Q: What is the target?

A: A putative transcriptional regulator from Phaeobacter italicus, possibly just one domain of it. The binder is a nanobody.

Q: Here is the target: MHHDNQAEIKDRLVDIKTVCATLARSRASIYRDIERGDFPRPTKLGHSSRWRLSDLNKIIDPDFPMAA

And the starting nanobody: QVQLVESGGGLVQAGASLRLSCAASGSTGGLRVASMGWYRQAPGKQRELVAAINARDGTTNYADSVKGRFTISRDRAKNMVYLQMNSLKPEDTAVYYCNFPMLNEYTLEESWGQGTQVTVSS

Predicted structure:
Amino acid sequence: MHHDNQAEIKDRLVDIKTVCATLARSRASIYRDIERGDFPRPTKLGHSSRWRLSDLNKIIDPDFPMAA
Amino acid sequence: QVQLVESGGGLVQAGASLRLSCAASGSTGGLRVASMGWYRQAPGKQRELVAAINARDGTTNYADSVKGRFTISRDRAKNMVYLQMNSLKPEDTAVYYCNFPMLNEYTLEESWGQGTQVTVSS
Repeated sequence: MHHDNQAEIKDRLVDIKTVCATLARSRASIYRDIERGDFPRPTKLGHSSRWRLSDLNKIIDPDFPMAA
Repeated sequence: QVQLVESGGGLVQAGASLRLSCAASGSTGGLRVASMGWYRQAPGKQRELVAAINARDGTTNYADSVKGRFTISRDRAKNMVYLQMNSLKPEDTAVYYCNFPMLNEYTLEESWGQGTQVTVSS
């Protein structure tokens, strides 16, 4: 048996509670933006919705200036 | 690593105002700041969200107990986050902490400050 499929699962998944806390957004606002196409759709793992960190990373501010 | 330092706490009378500041310095190490927030913890209680602001679009989220009295803001040029606290009540007595969730495509981390004490007397 090849192990190739296991090596491809590297992207961290987070639940809605983590998404809300990380982005300072309410659950309602997240799902509203999903309906509009303005927020990444979740991946379903059984009955739970999960988001990839890579998808969240695309929608945050790429440049947060830190004092030099 | 990002370092956060809170300031602006103190002892005040009920009805007074305070402005908390959070100074961020250091390096994110390639992580992006997703939001910036203020939390508080009173003795014997769990740490709770007070106010947070989304780093990209500036959307804010407040605890019901502080809506209309507290305002979160940021100065991106100075790496500062502020909490303006008006109409303070004894129930607002707590240690206030600044928090920055940060991520890239692999890692989610948080930075926390050491806290600043706010005490509101009757």

Where is the site?

A: It spans the target's helical Thr22 and Leu23, the adjoining loop, the helix around Leu53 to Ile59, and the tail beyond. Numbering is sequential along each chain, not an antibody scheme. Every structure and binding effect here is computed rather than measured.

Q: Call the best design so far the template. With Arg32Ser + Ser35Gly + Thr107Ile, is binding tightened or loosened?

A: Greatly loosened, by prediction, with no reliable pose. In the template's CDR1, Arg32 rests against target Ile60 and Pro62, and Ser35 hydrogen-bonds to target Thr22's backbone, which glycine's missing side chain cannot do. Thr107 in CDR3 is peripheral, so the CDR1 replacements are likelier culprits.

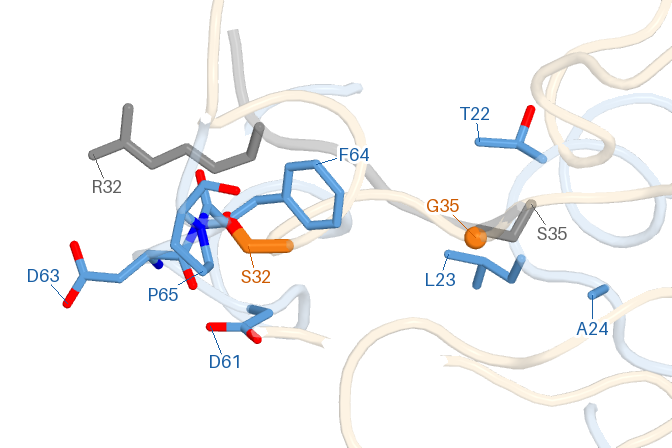
Arg32Ser + Ser35Gly overlaid on the template's pose near target Thr22, Leu23 and Phe64, with old side chains gray, new ones orange and target residues blue. Dashes in these pictures mark polar contacts in a single prediction; some don't hold up in repeat predictions, and the text doesn't count them.

Q: I'm tempted to drop Asn54Asp + Asn61Ser + Leu108Ile from the panel. Would I miss a better binder?

A: Yes, it is predicted to bind better and becomes the template. In CDR2, position 54 trades a hydrogen bond to target Leu23's backbone for a salt bridge with target Arg25. Nearby, the binder's Arg56 pairs with target Asp33, and its Ile53 meets target Phe64. Positions 61 and 108 keep similar contacts, so charge pairing plausibly explains the gain.

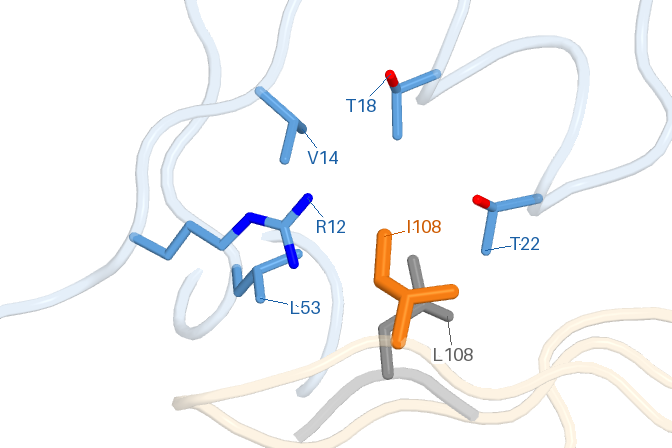
Leu108Ile beside target Val14, Thr22 and Leu53.

Q: Will the target be bound less tightly after Val33Thr + Ala52Phe?

A: Yes, far less in the model, which finds no dependable pose. Threonine brings a hydroxyl where Val33 touches target Pro65 and Met66, while phenylalanine adds bulk where Ala52 skims target Ala24. Either could be disruptive.

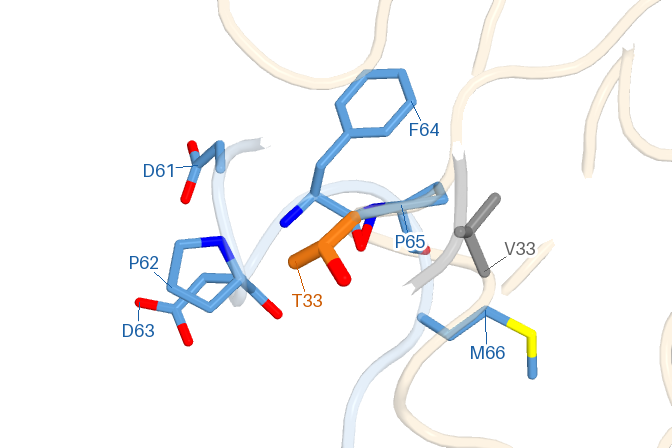
Val33Thr overlaid on the template's pose near target Phe64, Pro65 and Met66.

Q: Should I prioritize Ser35Ala + Phe100Leu + Tyr106Leu?

A: No, predicted binding falls sharply and the pose is uncertain. Alanine lacks the hydroxyl that bonds to target Thr22, a possible cause. But CDR3 changes too, at Phe100, against target Met66, and at the lightly engaged Tyr106.

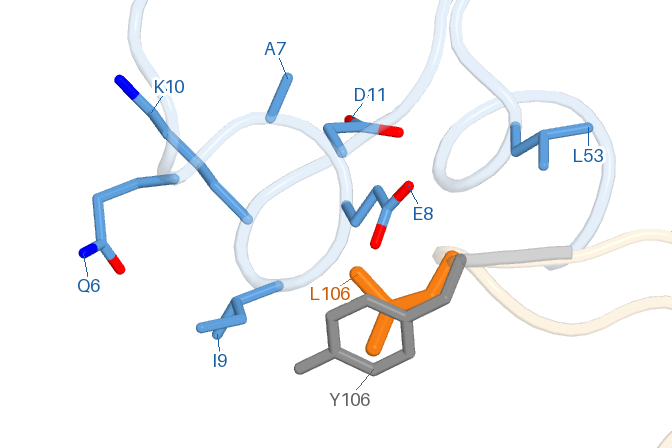
Tyr106Leu near target Gln6, Ile9 and Leu53.

Q: Is Ser61Thr + Phe100His + Tyr106Arg an upgrade over the template?

A: No, a large predicted downgrade, without a trustworthy pose. Histidine puts a more polar ring at the contact with target Met66, while Ser61 and Tyr106 only graze the target. The contacts don't identify a cause.

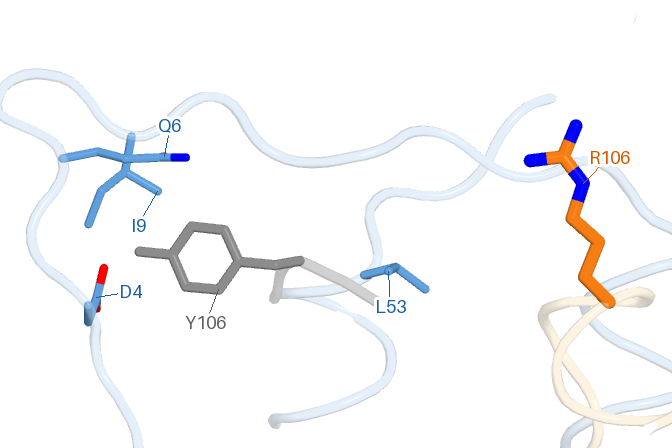
Tyr106Arg overlaid on the template's pose near target Gln6, Ile9 and Leu53.

Q: Does Ser61Thr + Ile108Val tighten or loosen binding?

A: Seemingly neither, in the prediction, so the template stays. Thr61 remains at the fringe. Val108 keeps the contact with target Leu53 and adds target Thr22, suggesting that a smaller branched side chain also fits.

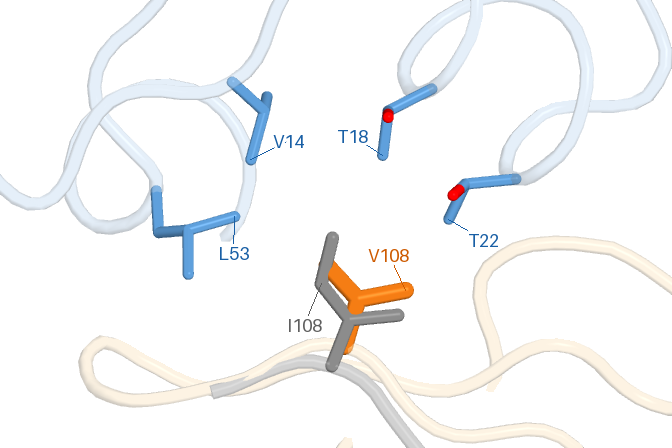
Ile108Val beside target Thr22 and Leu53.

Q: Would dropping Ala34Leu + Ser35Phe + Gly58Ser mean missing a better binder?

A: No, modelled binding declines steeply and no convincing pose emerges. Ala34 and Ser35 lie against target Thr22, so enlarging both may crowd it, besides removing the hydrogen bond. Gly58 in CDR2 only brushes target Phe64.

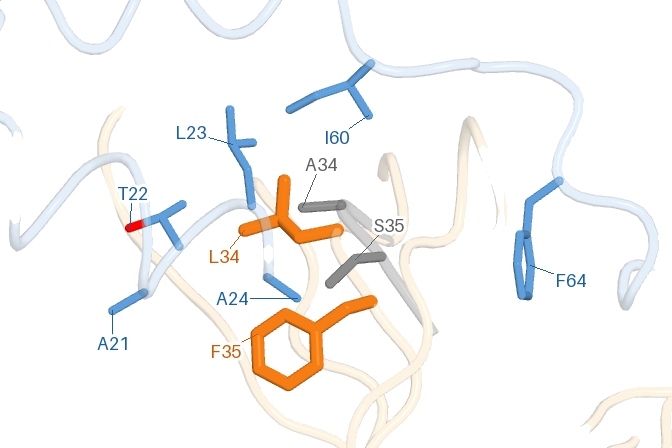
Ala34Leu + Ser35Phe beside target Thr22, Leu23 and Ile60.

Q: Is the target held less tightly after Asp54Asn + Glu105Tyr?

A: Yes, much less, by prediction. Neutral Asn54 regains target Leu23's backbone but forfeits the salt bridge to target Arg25, and the binder's Arg56 loses target Asp33. Tyr105 in CDR3 keeps target Ser54 and adds target Asn57, apparently without compensating.

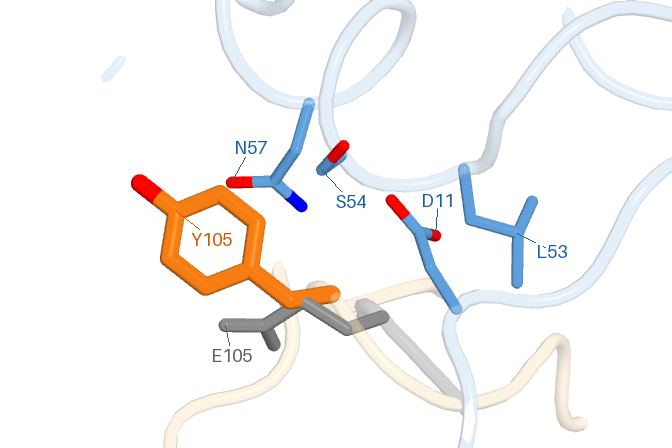
Glu105Tyr beside target Ser54 and Asn57.

Q: Does Arg32Trp + Ala55Asn + Arg56Ser deserve priority?

A: No, expected binding drops heavily, leaving no credible pose. In the template, Arg32 hydrogen-bonds to the backbone of target Asn57 and Ile60, Ala55 touches target Phe64, and Arg56 pairs with target Asp33. Losing both arginines may remove important polar anchors.

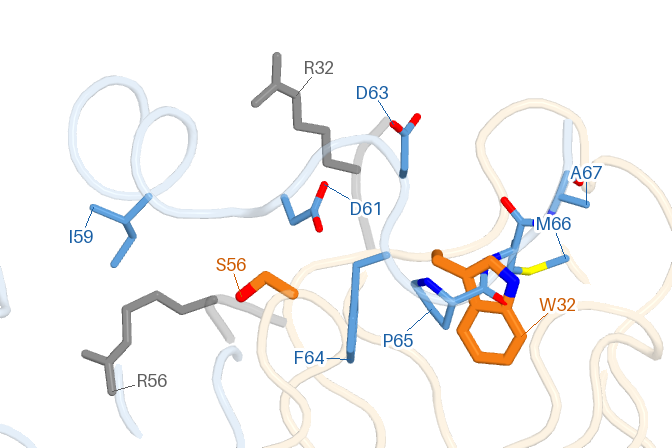
Arg32Trp + Arg56Ser overlaid on the template's pose near target Ile59, Asp61 and Phe64.

Q: Is Asp54Leu + Phe100Ser an upgrade?

A: No, it is a major computed downgrade with an unresolved pose. Leucine cannot form a salt bridge with target Arg25, and serine removes the ring against target Met66. Their effects can't be separated.

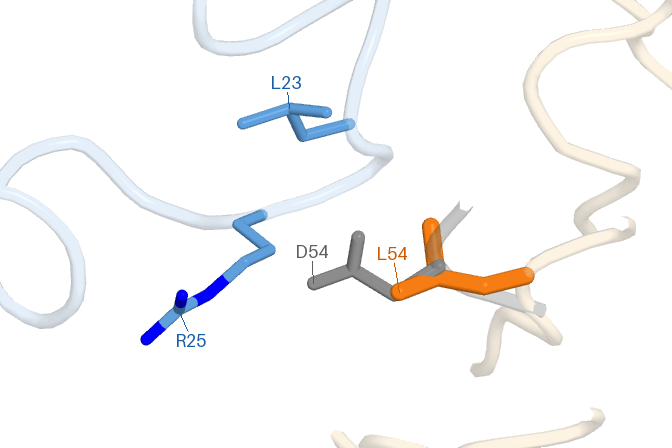
Asp54Leu beside target Leu23 and Arg25.

Q: With Gly26Tyr + Gly29Asp + Asp54Leu, is binding tighter or looser?

A: Much looser, the prediction says. Leu54 settles against target Leu23, giving up the salt bridge. The CDR1 glycines had no lasting contact, and their replacements add little: Tyr26 skims the target's tail and Asp29 stays unengaged. Lost charge pairing is a likely cause, though loop flexibility could matter too.

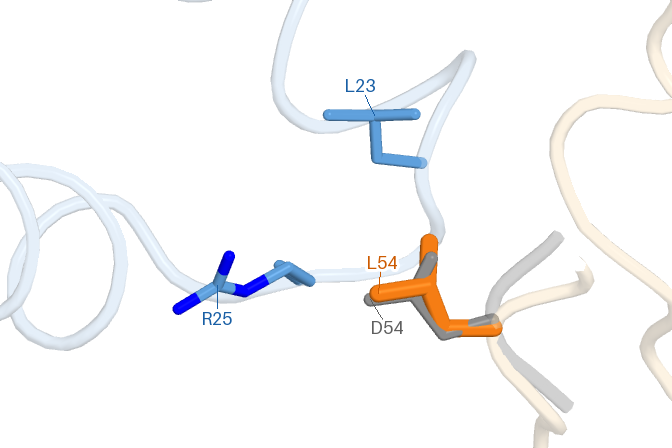
Asp54Leu next to target Leu23 and Arg25.

Q: If I drop Ala34Ser + Ser35Tyr, do I miss a better binder?

A: No, predicted binding is far weaker. Ser34 takes over the hydrogen bond to target Thr22's backbone, and Tyr35 bonds to target Ala21's. Yet the binder's Arg32 loses its bond to target Ile60, and its Ile53 leaves target Phe64. The bulky ring may shift the fit.

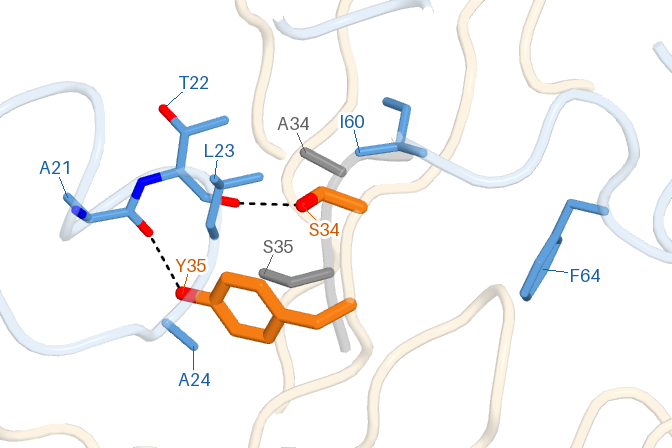
Ala34Ser + Ser35Tyr beside target Ala21, Thr22 and Ile60.

Q: Will binding be less tight after Asp54Asn + Ala55Ile + Asn104Asp?

A: Yes, modelled binding weakens greatly. The salt bridges to target Arg25 and Asp33 vanish again. Ile55 still touches target Phe64 but lacks Ala55's backbone hydrogen bond to target Asp61, while position 104 stays marginal. The repeated loss with Asn54 suggests that the charge matters.

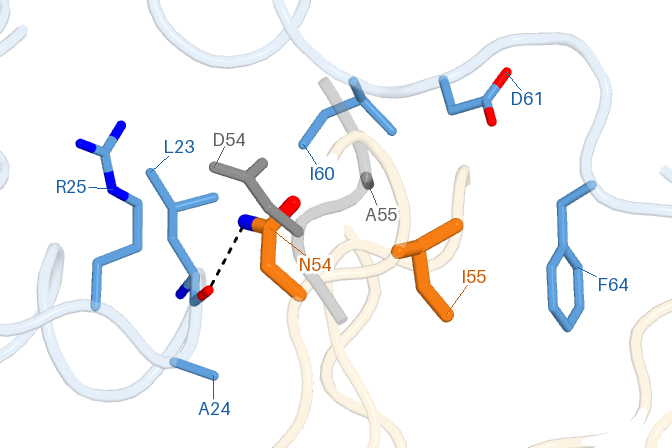
Asp54Asn + Ala55Ile beside target Arg25, Asp61 and Phe64.

Q: Should I prioritize Met36Ala + Leu103Ile + Tyr106Arg?

A: Yes, predicted binding rises, making this the template. Ile103 in CDR3 keeps target Asn57 and Ile60 and adds target Leu53 and Leu56, perhaps fitting that hydrophobic helix face better. Ala36 in CDR1 keeps target Phe64 but releases target Pro65. Arg106 stays peripheral and also appeared in a much weaker design, so no replacement earns sole credit.

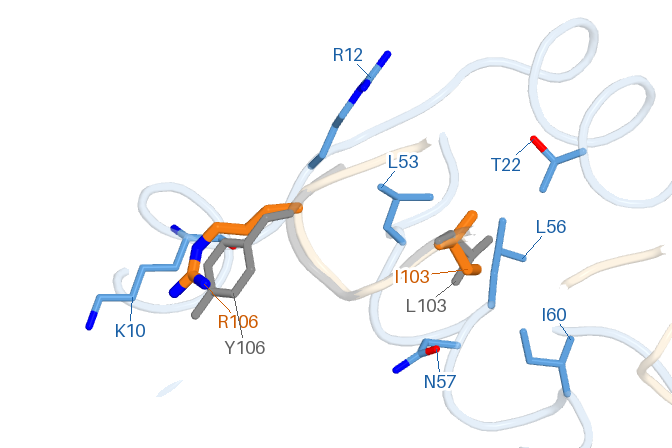
Leu103Ile + Tyr106Arg near target Arg12, Leu53, Leu56 and Ile60.

Q: Is Asp54Trp + Arg106Pro an upgrade on that template?

A: No, a steep predicted downgrade. Trp54 lies against target Leu23 and Arg25 without a salt bridge, and Pro106 meets target Ile9 and Asp11. The binder's Ile53 loses target Phe64. Added packing apparently cannot replace the charge pair, though proline may also distort CDR3.

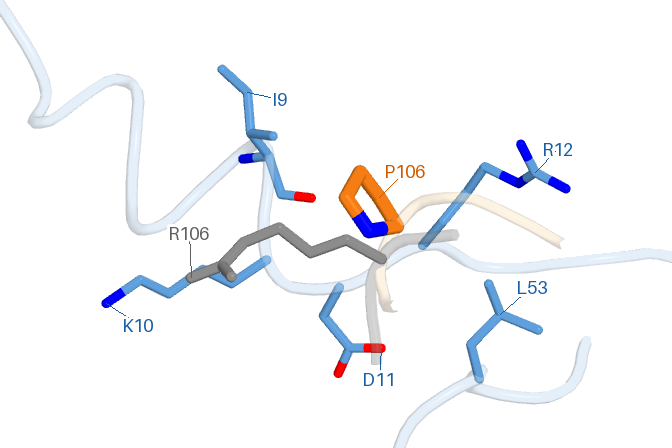
Arg106Pro beside target Ile9 and Asp11.

Q: Does Phe100Gly + Pro101Trp tighten or loosen binding?

A: It tightens in the prediction, and becomes the template. Trp101 retains proline's contact with target Thr22 and adds packing and a backbone-directed hydrogen bond at target Ala21. Gly100 largely releases target Pro65 and Met66, and the latter now meets the binder's framework Leu4 and Cys22. So Phe100 is not indispensable, although the earlier designs replacing it fared poorly. Glycine may make room for this arrangement, but neither replacement is tested alone.

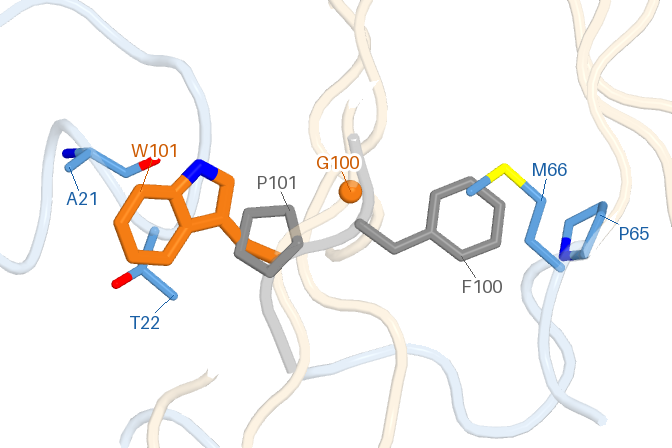
Phe100Gly + Pro101Trp beside target Ala21, Thr22, Pro65 and Met66.

Q: Which design is best overall?

A: That one, predicted to bind far better than the start, with a confidently modelled interface. It carries Met36Ala + Asn54Asp + Asn61Ser + Phe100Gly + Pro101Trp + Leu103Ile + Tyr106Arg + Leu108Ile.

Its sequence is: QVQLVESGGGLVQAGASLRLSCAASGSTGGLRVASAGWYRQAPGKQRELVAAIDARDGTTSYADSVKGRFTISRDRAKNMVYLQMNSLKPEDTAVYYCNGWMINERTIEESWGQGTQVTVSS

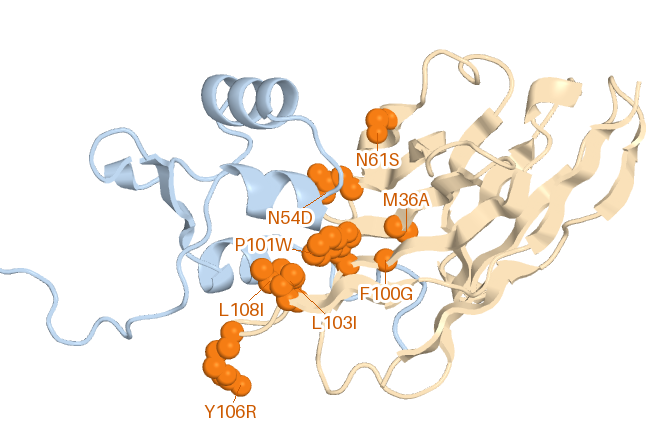
The final complex, target pale blue and binder pale orange, with side chains that differ from the start as orange spheres.

Q: What does this target want from a binder?

A: The predictions favor complementary charges in CDR2: Asp54 for target Arg25, and Arg56 for target Asp33. In CDR1 they favor Arg32 reaching the backbone of target Asn57 and Ile60, with small Ala34 and hydrogen-bonding Ser35 against target Thr22.

They also favor nonpolar surfaces for the target's Phe64 and Met66, supplied by the binder's Val33, Ala36, Ile53, Ala55 and framework. In CDR3, the preferred set is Ile103 on the target's helix, isoleucine or valine at 108, and Trp101 together with Gly100.

Since replacements always come in groups, each preference is an inference. The predictions argue against neutralizing Asp54, replacing Ser35, stripping out Arg32 or Arg56, and crowding binder positions 34 and 35.